A nanobody against an Hpt domain protein from Georgenia

Our target is an Hpt domain-containing protein from the bacterium Georgenia, and the sequence here may be just one domain of it.

Target sequence: MSTVLDLGALRVLEDDLGHHAARDFAGRYLAELPSRIARLHRAVRDGDIEEGYAAALSLSSTSGMVGAVVVARLSRGFAVAARHGLGWPAARALGDLSAAARVTCTELATALATPAPPSHVVSRLPG

Starting nanobody: DVQLVESGGGLVQAGGSLGLSCAASGTIFRINTMGWYRQAPGKQREMVATSINGVYPVYADSAKGRFTISRDNAKNTVYLQMNSLKPEDTAVYYCNYFVFLGGGFLNDYWGQGTQVTVSS

Folding the sequences together gives this model.
């Protein structure tokens, strides 16, 4: 399994918004992630192409900003399918999305709760 | 099949404090998210605070600096300490529990709610 979270993207977000605002954005992303995924699931279940496109695009965009690269990529696949009338990806693809979201949630929440690793800083400090 | 029991609600004067608690029981996943939502009369339910995977707290703007979410993972219990309460904090407060399940489904549970009333 490839890395689901690109911390480089989070650093770019911090450069653009500042440390506190970027972490607030990432925290809000995590709090809203279940509802965004549910919105996409519901649209796919109901065959609602326009809602599915909007849900998929919104999820892909916000995921990309926080570095949730697998969620972003899978979500974009739903948006592309909706846009081009290709039918929805198979039910397995929704399962893959939710599994990626679970791992992403764990990794991002841990990163936000943990200060920068002190390994190089600790080795240079006296005592 | 998760059951949630909230407690700690009540009547308090503006500027006062209350502590809420919510215990989860049943089929509990080790990694889960618990949080607090509220609904005032005539309004939509809104997030107040959530403890993402038990490790990262997220607060609504209206709660920042006044409310603190905390968690006892051994007891599967989440707490909300509410300080500097205002009349606009009056609402039914609901405990929420969720996990992402494999196969594309969320497992999402809600408590019955506990009333918090802040008088001026």
């Amino acid at each position: 399994m490839s890395t689901v979270l690109d911390l480089g993207a989070l650093r770019v977000l911090e450069d653009d918004l500042g440390h506190h605002a970027a972490r607030d954005f990432a925290g809000r992303y995590l709090a809203e992630l279940p509802s965004r995924i549910a919105r996409l699931h519901r649209a796919v279940r109901d065959g609602d192409i326009e809602e599915g496109y909007a849900a998929a695009l919104s999820l892909s965009s916000t995921s990309g900003m926080v570095g949730a690269v697998v969620v972003a990529r899978l979500s974009r696949g739903f948006a592309v399918a909706a846009r081009h009338g290709l039918g929805w990806p198979a039910a397995r693809a929704l399962g893959d999305l939710s599994a990626a979201a679970r791992v992403t949630c764990t990794e991002l929440a841990t990163a936000l709760a943990t200060p920068a690793p002190p390994s190089h800083v600790v080795s240079r400090l006296p005592g | 099949d998760v059951q949630l029991v909230e407690s700690g609600g009540g009547l308090v004067q503006a500027g006062g404090s209350l502590g809420l608690s919510c215990a989860a029981s049943g089929t509990i996943f080790r990694i889960n998210t618990m949080g607090w939502y509220r609904q005032a009369p005539g309004k939509q339910r809104e997030m107040v605070a959530t403890s993402i995977n038990g490790v990262y707290p997220v607060y609504a703007d209206s709660a920042k600096g006044r409310f603190t979410i905390s968690r006892d993972n051994a007891k599967n219990t989440v707490y909300l300490q509410m300080n500097s309460l205002k009349p606009e904090d009056t609402a039914v407060y609901y405990c929420n529990y969720f996990v992402f399940l494999g196969g594309g489904f969320l497992n999402d549970y809600w408590g019955q709610g506990t009333q918090v009333t802040v008088s001026s």

The site is helical and runs along two stretches of the target, Arg23 to His41 and Gly95 to Ala113. Small and hydrophobic side chains lie among charged ones such as Asp24, Arg28 and Arg102. Numbering is sequential along each chain, not by an antibody scheme. Every structure here is computed, and so is every verdict on whether a change strengthens, weakens or maintains binding; nothing is measured.

At the start, the nanobody's CDR2 lays Ile52 against target Leu30, Ala31 and Ala109, with Val55, Tyr56 and Val58 covering nearby surface. In CDR3, Phe98, Phe100 and Leu106 gather around target Pro34, and the backbone of Gly104 hydrogen-bonds to target Ser98. Framework Lys64 forms a salt bridge with target Asp24. Each round modifies the current lead, the best design so far, and is compared with it.

Round 1. Changing tyrosine 59 to tryptophan, in CDR2, is predicted to be strongly deleterious. The tyrosine only grazes target Arg28, and the variant cannot be placed reliably on the target. So light a contact does not explain the loss, though the larger ring may disturb the nanobody's own packing. We keep the starting design.

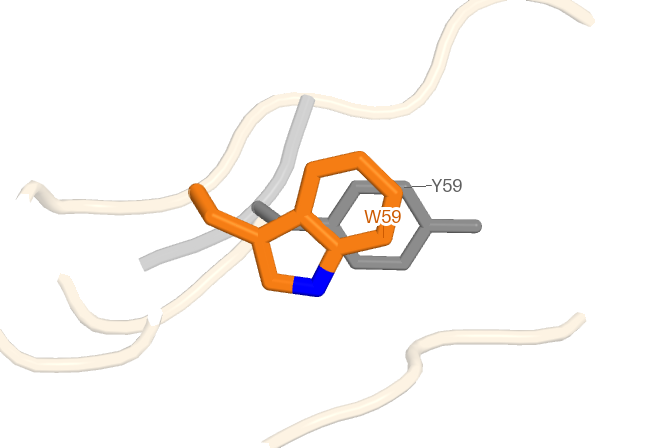
Tyrosine 59 to tryptophan, with no target residue near enough to draw; close-ups show old side chains in gray, new ones in orange and target residues in blue. Each close-up shows one of several predicted models, with close polar atoms joined by dashes; the description keeps to bonds found in a majority of the models.

Round 2. Leucine 106 to methionine, in CDR3, is computed to be favorable. Leucine rests against target Pro34 and Ala38, whereas methionine lies against Ile37 and Ala38. Its flexible, unbranched chain may settle more easily into this hydrophobic patch, although the binder's Phe100 loses touch with target Leu33. This variant becomes the current lead.

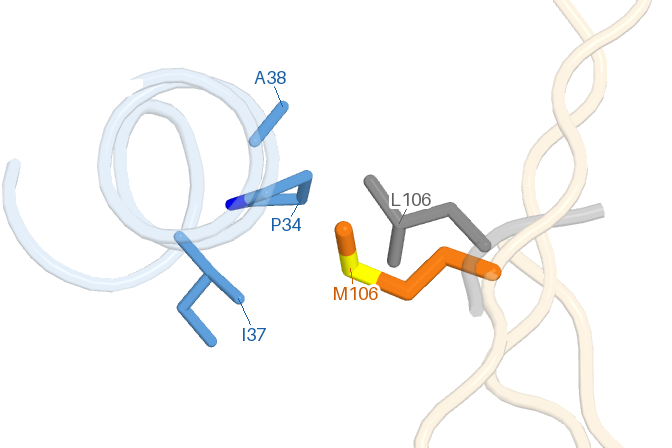
Leucine 106 to methionine, with target Pro34, Ile37 and Ala38.

Round 3. Threonine 50 to arginine, in CDR2, is predicted to be very harmful. Threonine just brushes target Ala31, and with arginine no dependable complex emerges. A long, charged side chain probably finds too little room against this helix. Threonine stays.

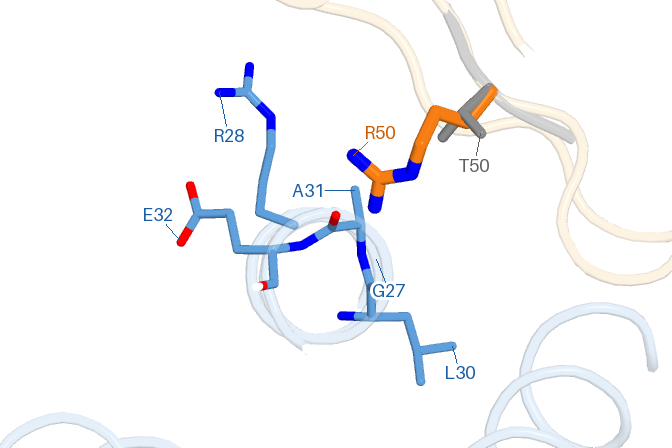
Threonine 50 to arginine, overlaid on the earlier pose, with target Gly27, Arg28, Leu30, Ala31 and Glu32.

Round 4. Next is phenylalanine 100 to tyrosine, in CDR3, which is computed to be highly unfavorable. In the current lead, the ring sits against target Ala101, Arg102 and Cys105; the variant's position on the target is uncertain. Tyrosine adds only a hydroxyl, so we might infer that this spot lacks the space or a hydrogen-bond partner for it. We keep phenylalanine.

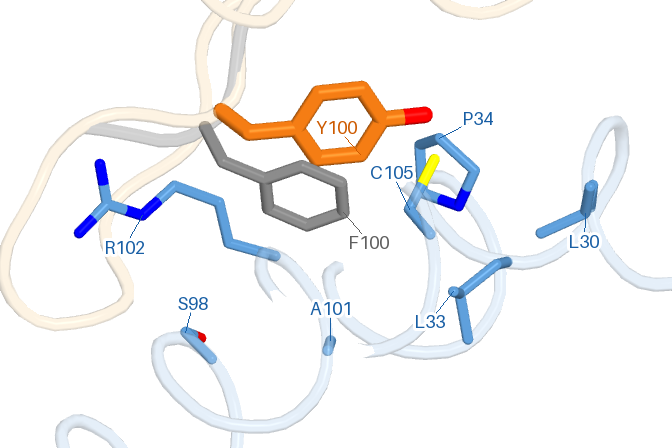
Phenylalanine 100 to tyrosine, overlaid on the earlier pose, with target residues including Leu33, Pro34, Ala101, Arg102 and Cys105.

Round 5. For asparagine 53 to threonine, in CDR2, the prediction is strongly deleterious. Asparagine makes only glancing contact with target Cys105 and Thr106, yet the variant has no trustworthy binding mode. The contacts offer no explanation; perhaps branching so near the backbone strains the loop. The current lead stands.

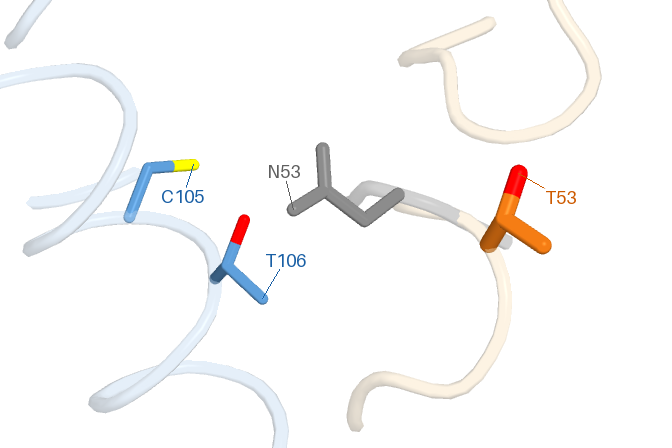
Asparagine 53 to threonine, overlaid on the earlier pose, with target Cys105 and Thr106.

Round 6. Two CDR3 replacements come together, phenylalanine 98 to tryptophan and aspartate 108 to tyrosine, and the pair is predicted to be beneficial. Tryptophan keeps the contact with target Pro34 and extends to Cys105. Tyrosine also reaches Pro34, where aspartate had no consistent partner.

The binder's Phe100 regains target Leu33 and Pro34, while its Asp61 comes near the similarly charged target Asp24. Aromatic faces pack well against proline rings, which may explain the gain, but we cannot credit either replacement alone. Both join Met106 in the current lead.

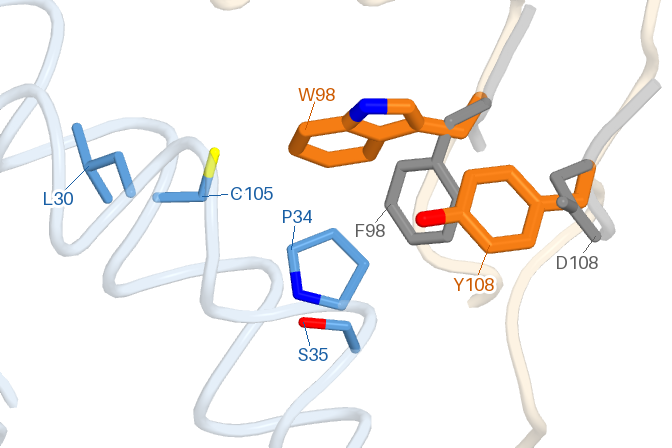
Phenylalanine 98 to tryptophan and aspartate 108 to tyrosine, with target Leu30, Pro34, Ser35 and Cys105.

Round 7. Asparagine 53 to leucine is predicted to be neutral. Leucine settles against target Cys105, where asparagine only skims Cys105, Thr106 and Ala109. The binder's Tyr37 and Thr50 gain contact with target Ala31, and its Tyr108 with Ser35, but its Val55 lets go of Ala109. These changes may cancel out. Asparagine appears replaceable here, but we retain it.

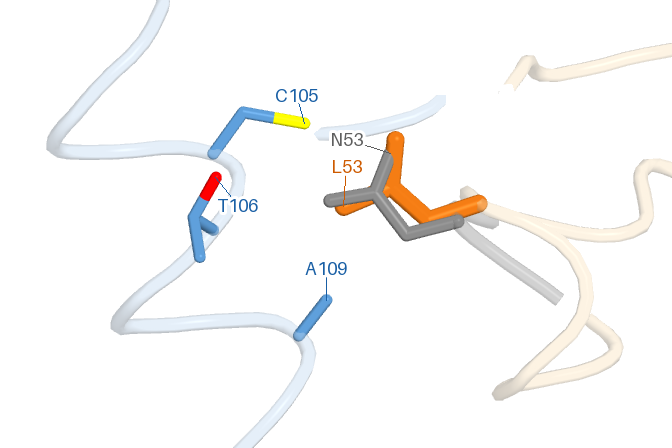
Asparagine 53 to leucine, with target Cys105, Thr106 and Ala109.

Round 8. Leucine 101 to tryptophan with methionine 106 to aspartate, both in CDR3, is computed to be unfavorable. Neither residue at binder position 101 engages the target consistently. Methionine, which in the current lead touches target Pro34, gives way to an aspartate with no lasting contact, and the binder's Tyr56 leaves target Gly27. A short, charged group plausibly suits that hydrophobic patch poorly, though the tryptophan may contribute too. Neither is kept.

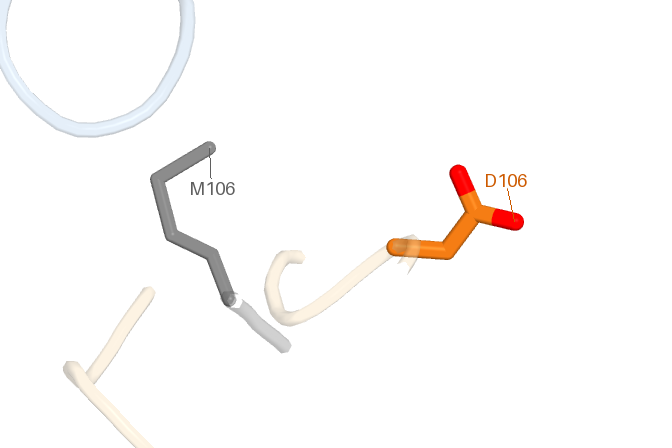
Methionine 106 to aspartate, with the old binder overlaid on the new pose and no target residue near enough to draw.

Round 9. In CDR2, asparagine 53 to tryptophan plus valine 58 to histidine is predicted to be severely harmful. Beforehand, asparagine lightly meets target Cys105, Thr106 and Ala109, and valine lies against Gly27 and Arg28. Afterwards, the complex cannot be modelled with confidence. Either larger side chain could crowd its neighboring helix, and we cannot tell which matters. Both are discarded.

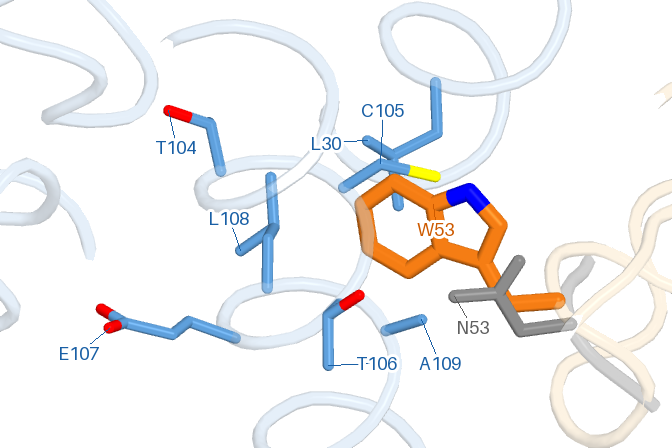
Asparagine 53 to tryptophan, overlaid on the earlier pose, with target Leu30 and Thr104 through Ala109.

Round 10. Isoleucine 52 to glutamate, in CDR2, together with tryptophan 98 to leucine, in CDR3, is computed to be highly unfavorable. Isoleucine covers target Leu30, Ala31 and Ala109, and tryptophan spans Pro34 and Cys105; the variant finds no reliable placement. Putting a charge on a nonpolar patch could be costly, as could removing the broad ring. The current lead is unchanged.

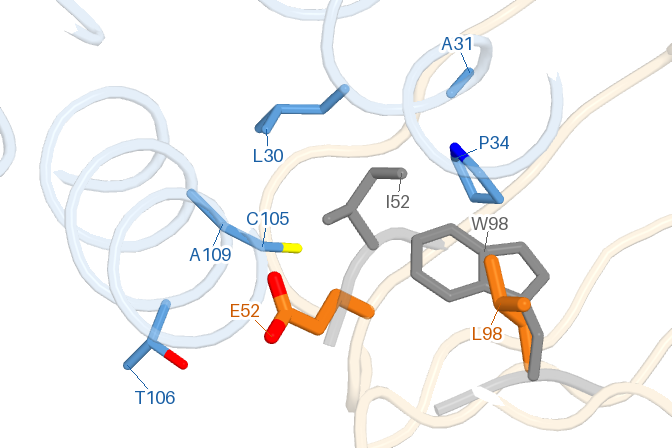
Isoleucine 52 to glutamate and tryptophan 98 to leucine, overlaid on the earlier pose, with target Leu30, Ala31, Pro34, Cys105, Thr106 and Ala109.

Round 11. Phenylalanine 100 to tyrosine, now in the lead carrying Trp98 and Tyr108, is predicted to be deleterious. Phenylalanine bridges both stretches of the site, touching target Leu33, Pro34 and Ile37 as well as Ala101, Arg102 and Cys105. Tyrosine holds only the latter group, the nanobody sits differently, and its Tyr56 loses target Gly27. As in round 4, the hydroxyl seems to fit badly here. Phenylalanine remains.

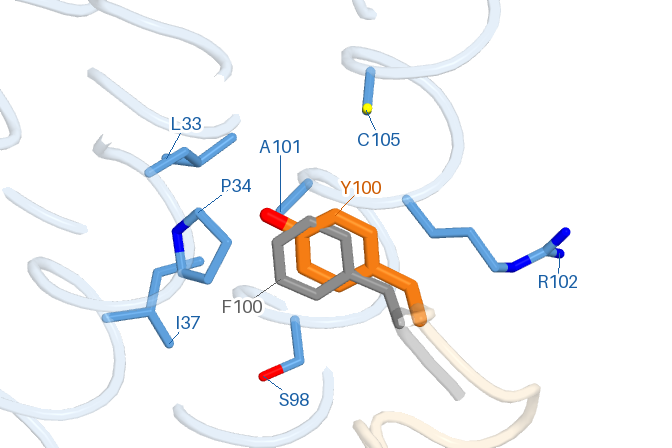
Phenylalanine 100 to tyrosine, with target Leu33, Pro34, Ile37, Ser98, Ala101, Arg102 and Cys105.

Round 12. Leucine 101 to alanine and glycine 103 to histidine, in CDR3, are together predicted to be harmless. Binder position 101 has no persistent contact either way, and histidine grazes target Gly95 just as glycine does. These side chains probably lie outside the close-packed interface. With no gain, neither is carried forward.

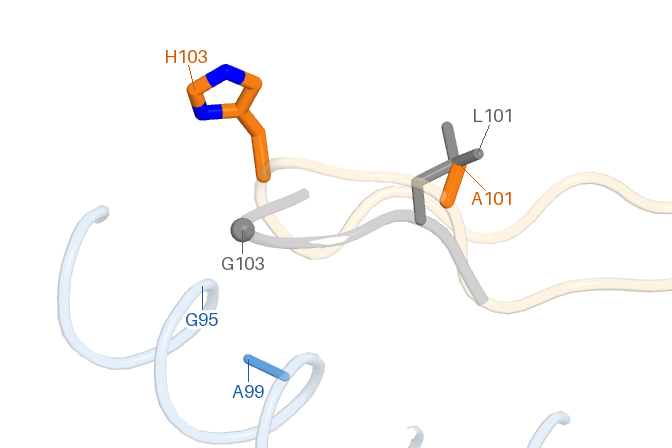
Glycine 103 to histidine and leucine 101 to alanine, with target Gly95 and Ala99.

Round 13. Valine 55 to threonine with tyrosine 56 to methionine, in CDR2, is computed to be unfavorable. Threonine gives up valine's contacts with target Ala109 and Ala113. Methionine keeps target Leu112 but trades Gly27 for Ala109. The binder's Tyr37, Met47 and Thr50 gain contact with target Ala31, apparently without compensating. A more polar side chain facing alanines may be the cost, or the missing aromatic ring. We keep the current lead.

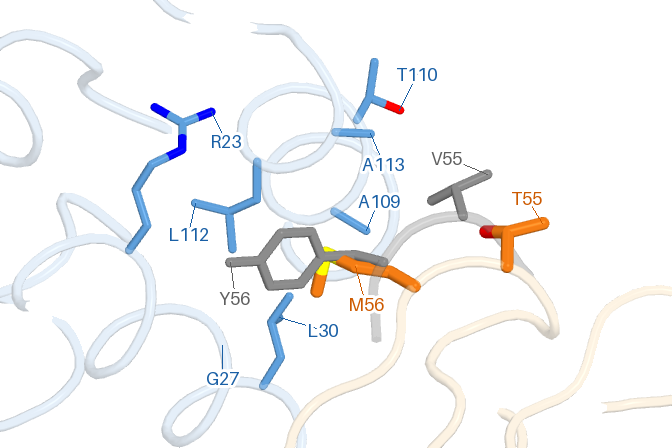
Tyrosine 56 to methionine and valine 55 to threonine, with target residues including Gly27, Ala109, Leu112 and Ala113.

Round 14. The prediction for phenylalanine 105 to leucine, in CDR3, is neutral. Both side chains just skim target His41 and Ser98, so a ring seems unnecessary here. The binder's Tyr56 loses target Gly27, this time without evident cost. Phenylalanine is retained.

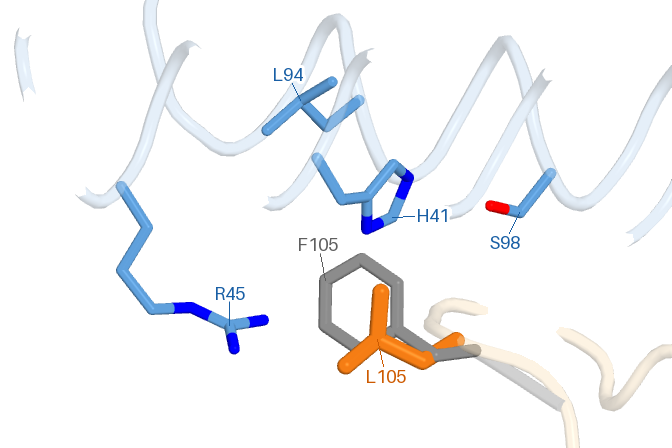
Phenylalanine 105 to leucine, with target His41, Arg45, Leu94 and Ser98.

Round 15. Tryptophan 98 to leucine, on its own, is predicted to be very harmful. Leucine still touches target Pro34 but no longer reaches Cys105. CDR2 also loosens, with Ile52 losing target Ala31, Tyr56 losing Gly27 and Val58 losing Arg28. A new hydrogen bond from binder Asn53 to target Thr106, and contact between Tyr56 and target Ala109, do not rescue it.

A broad ring seems to help seat the whole interface. This replacement could suffice to explain round 10, leaving the effect of that glutamate unresolved. Tryptophan stays.

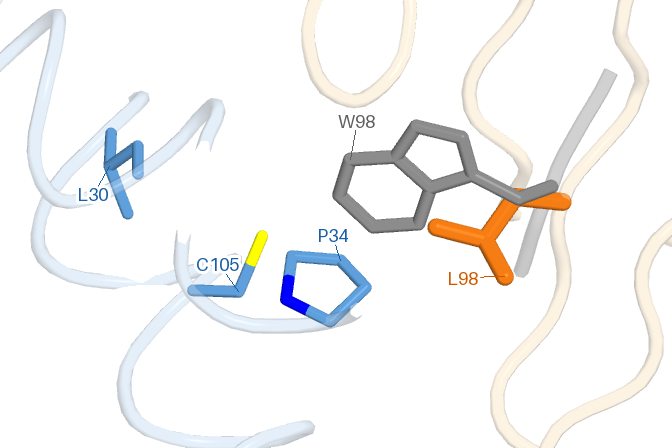
Tryptophan 98 to leucine, with target Leu30, Pro34 and Cys105.

Round 16. Glycine 102 to arginine, in CDR3, is predicted to be helpful. The glycine scarcely reaches the target's own Arg102, while the new arginine lies against it. The binder's Phe100 gains a backbone hydrogen bond to that same target residue but loses Cys105, and its Tyr56 loses target Gly27. Two positive charges are now close, but arginines can stack, and the packing and hydrogen bond may outweigh the repulsion. This becomes the current lead.

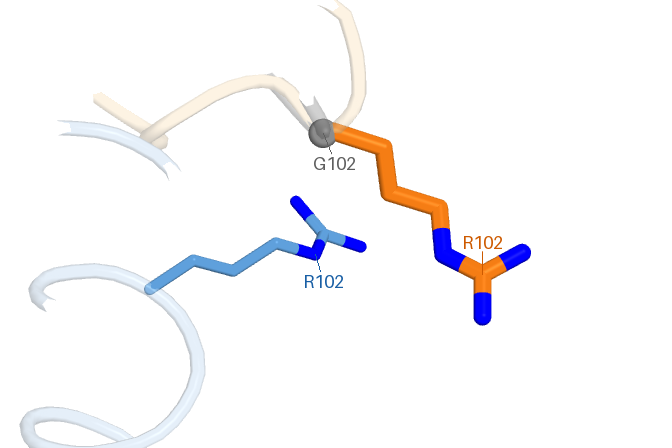
Binder glycine 102 to arginine, with the target's Arg102.

That design is the best overall. It carries Trp98, Arg102, Met106 and Tyr108, all in CDR3. Its interface is modelled with confidence, and it is predicted to bind far better than the starting nanobody.

Final nanobody: DVQLVESGGGLVQAGGSLGLSCAASGTIFRINTMGWYRQAPGKQREMVATSINGVYPVYADSAKGRFTISRDNAKNTVYLQMNSLKPEDTAVYYCNYWVFLRGGFMNYYWGQGTQVTVSS

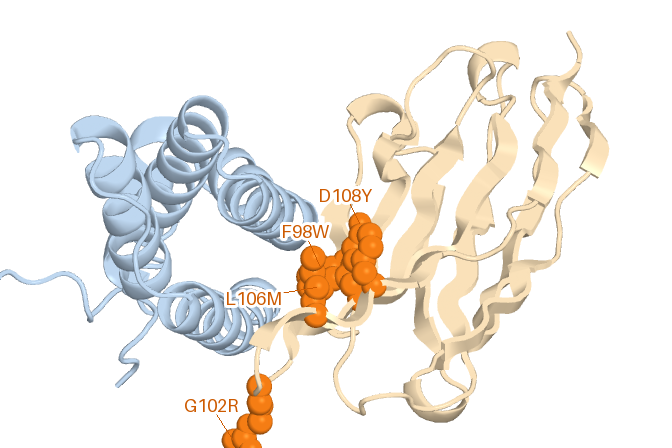
The whole final complex, with the target in pale blue, the binder in pale orange and side chains that differ from the start as orange spheres.

So what does this target want? The predictions favor hydrophobic, largely aromatic packing around its Pro34. That means a broad ring at binder position 98 reaching target Cys105, phenylalanine at 100 bridging the helices, and methionine at 106 near target Ala38. Tyr108 adds to this cluster, although its benefit is never separated from that of Trp98. At the edge, the models favor arginine at binder position 102, despite the neighboring charge.

They also favor keeping CDR2's Ile52, Val55, Tyr56 and Val58 against the target's small and nonpolar residues, though these are only tested in paired replacements. In the final model, the binder's Lys64 and Asp61 form salt bridges with target Asp24 and Arg28 respectively, each also near a like charge, and the backbones of its Tyr59 and Gly104 hydrogen-bond to target Arg28 and Ser98. Binder positions 101, 103 and 105 look more forgiving.

The predictions argue against tyrosine at binder position 100, leucine at 98 and probably aspartate at 106. They also disfavor arginine at 50, threonine at 53 and tryptophan at 59, so a residue that hardly meets the target is not necessarily free to change.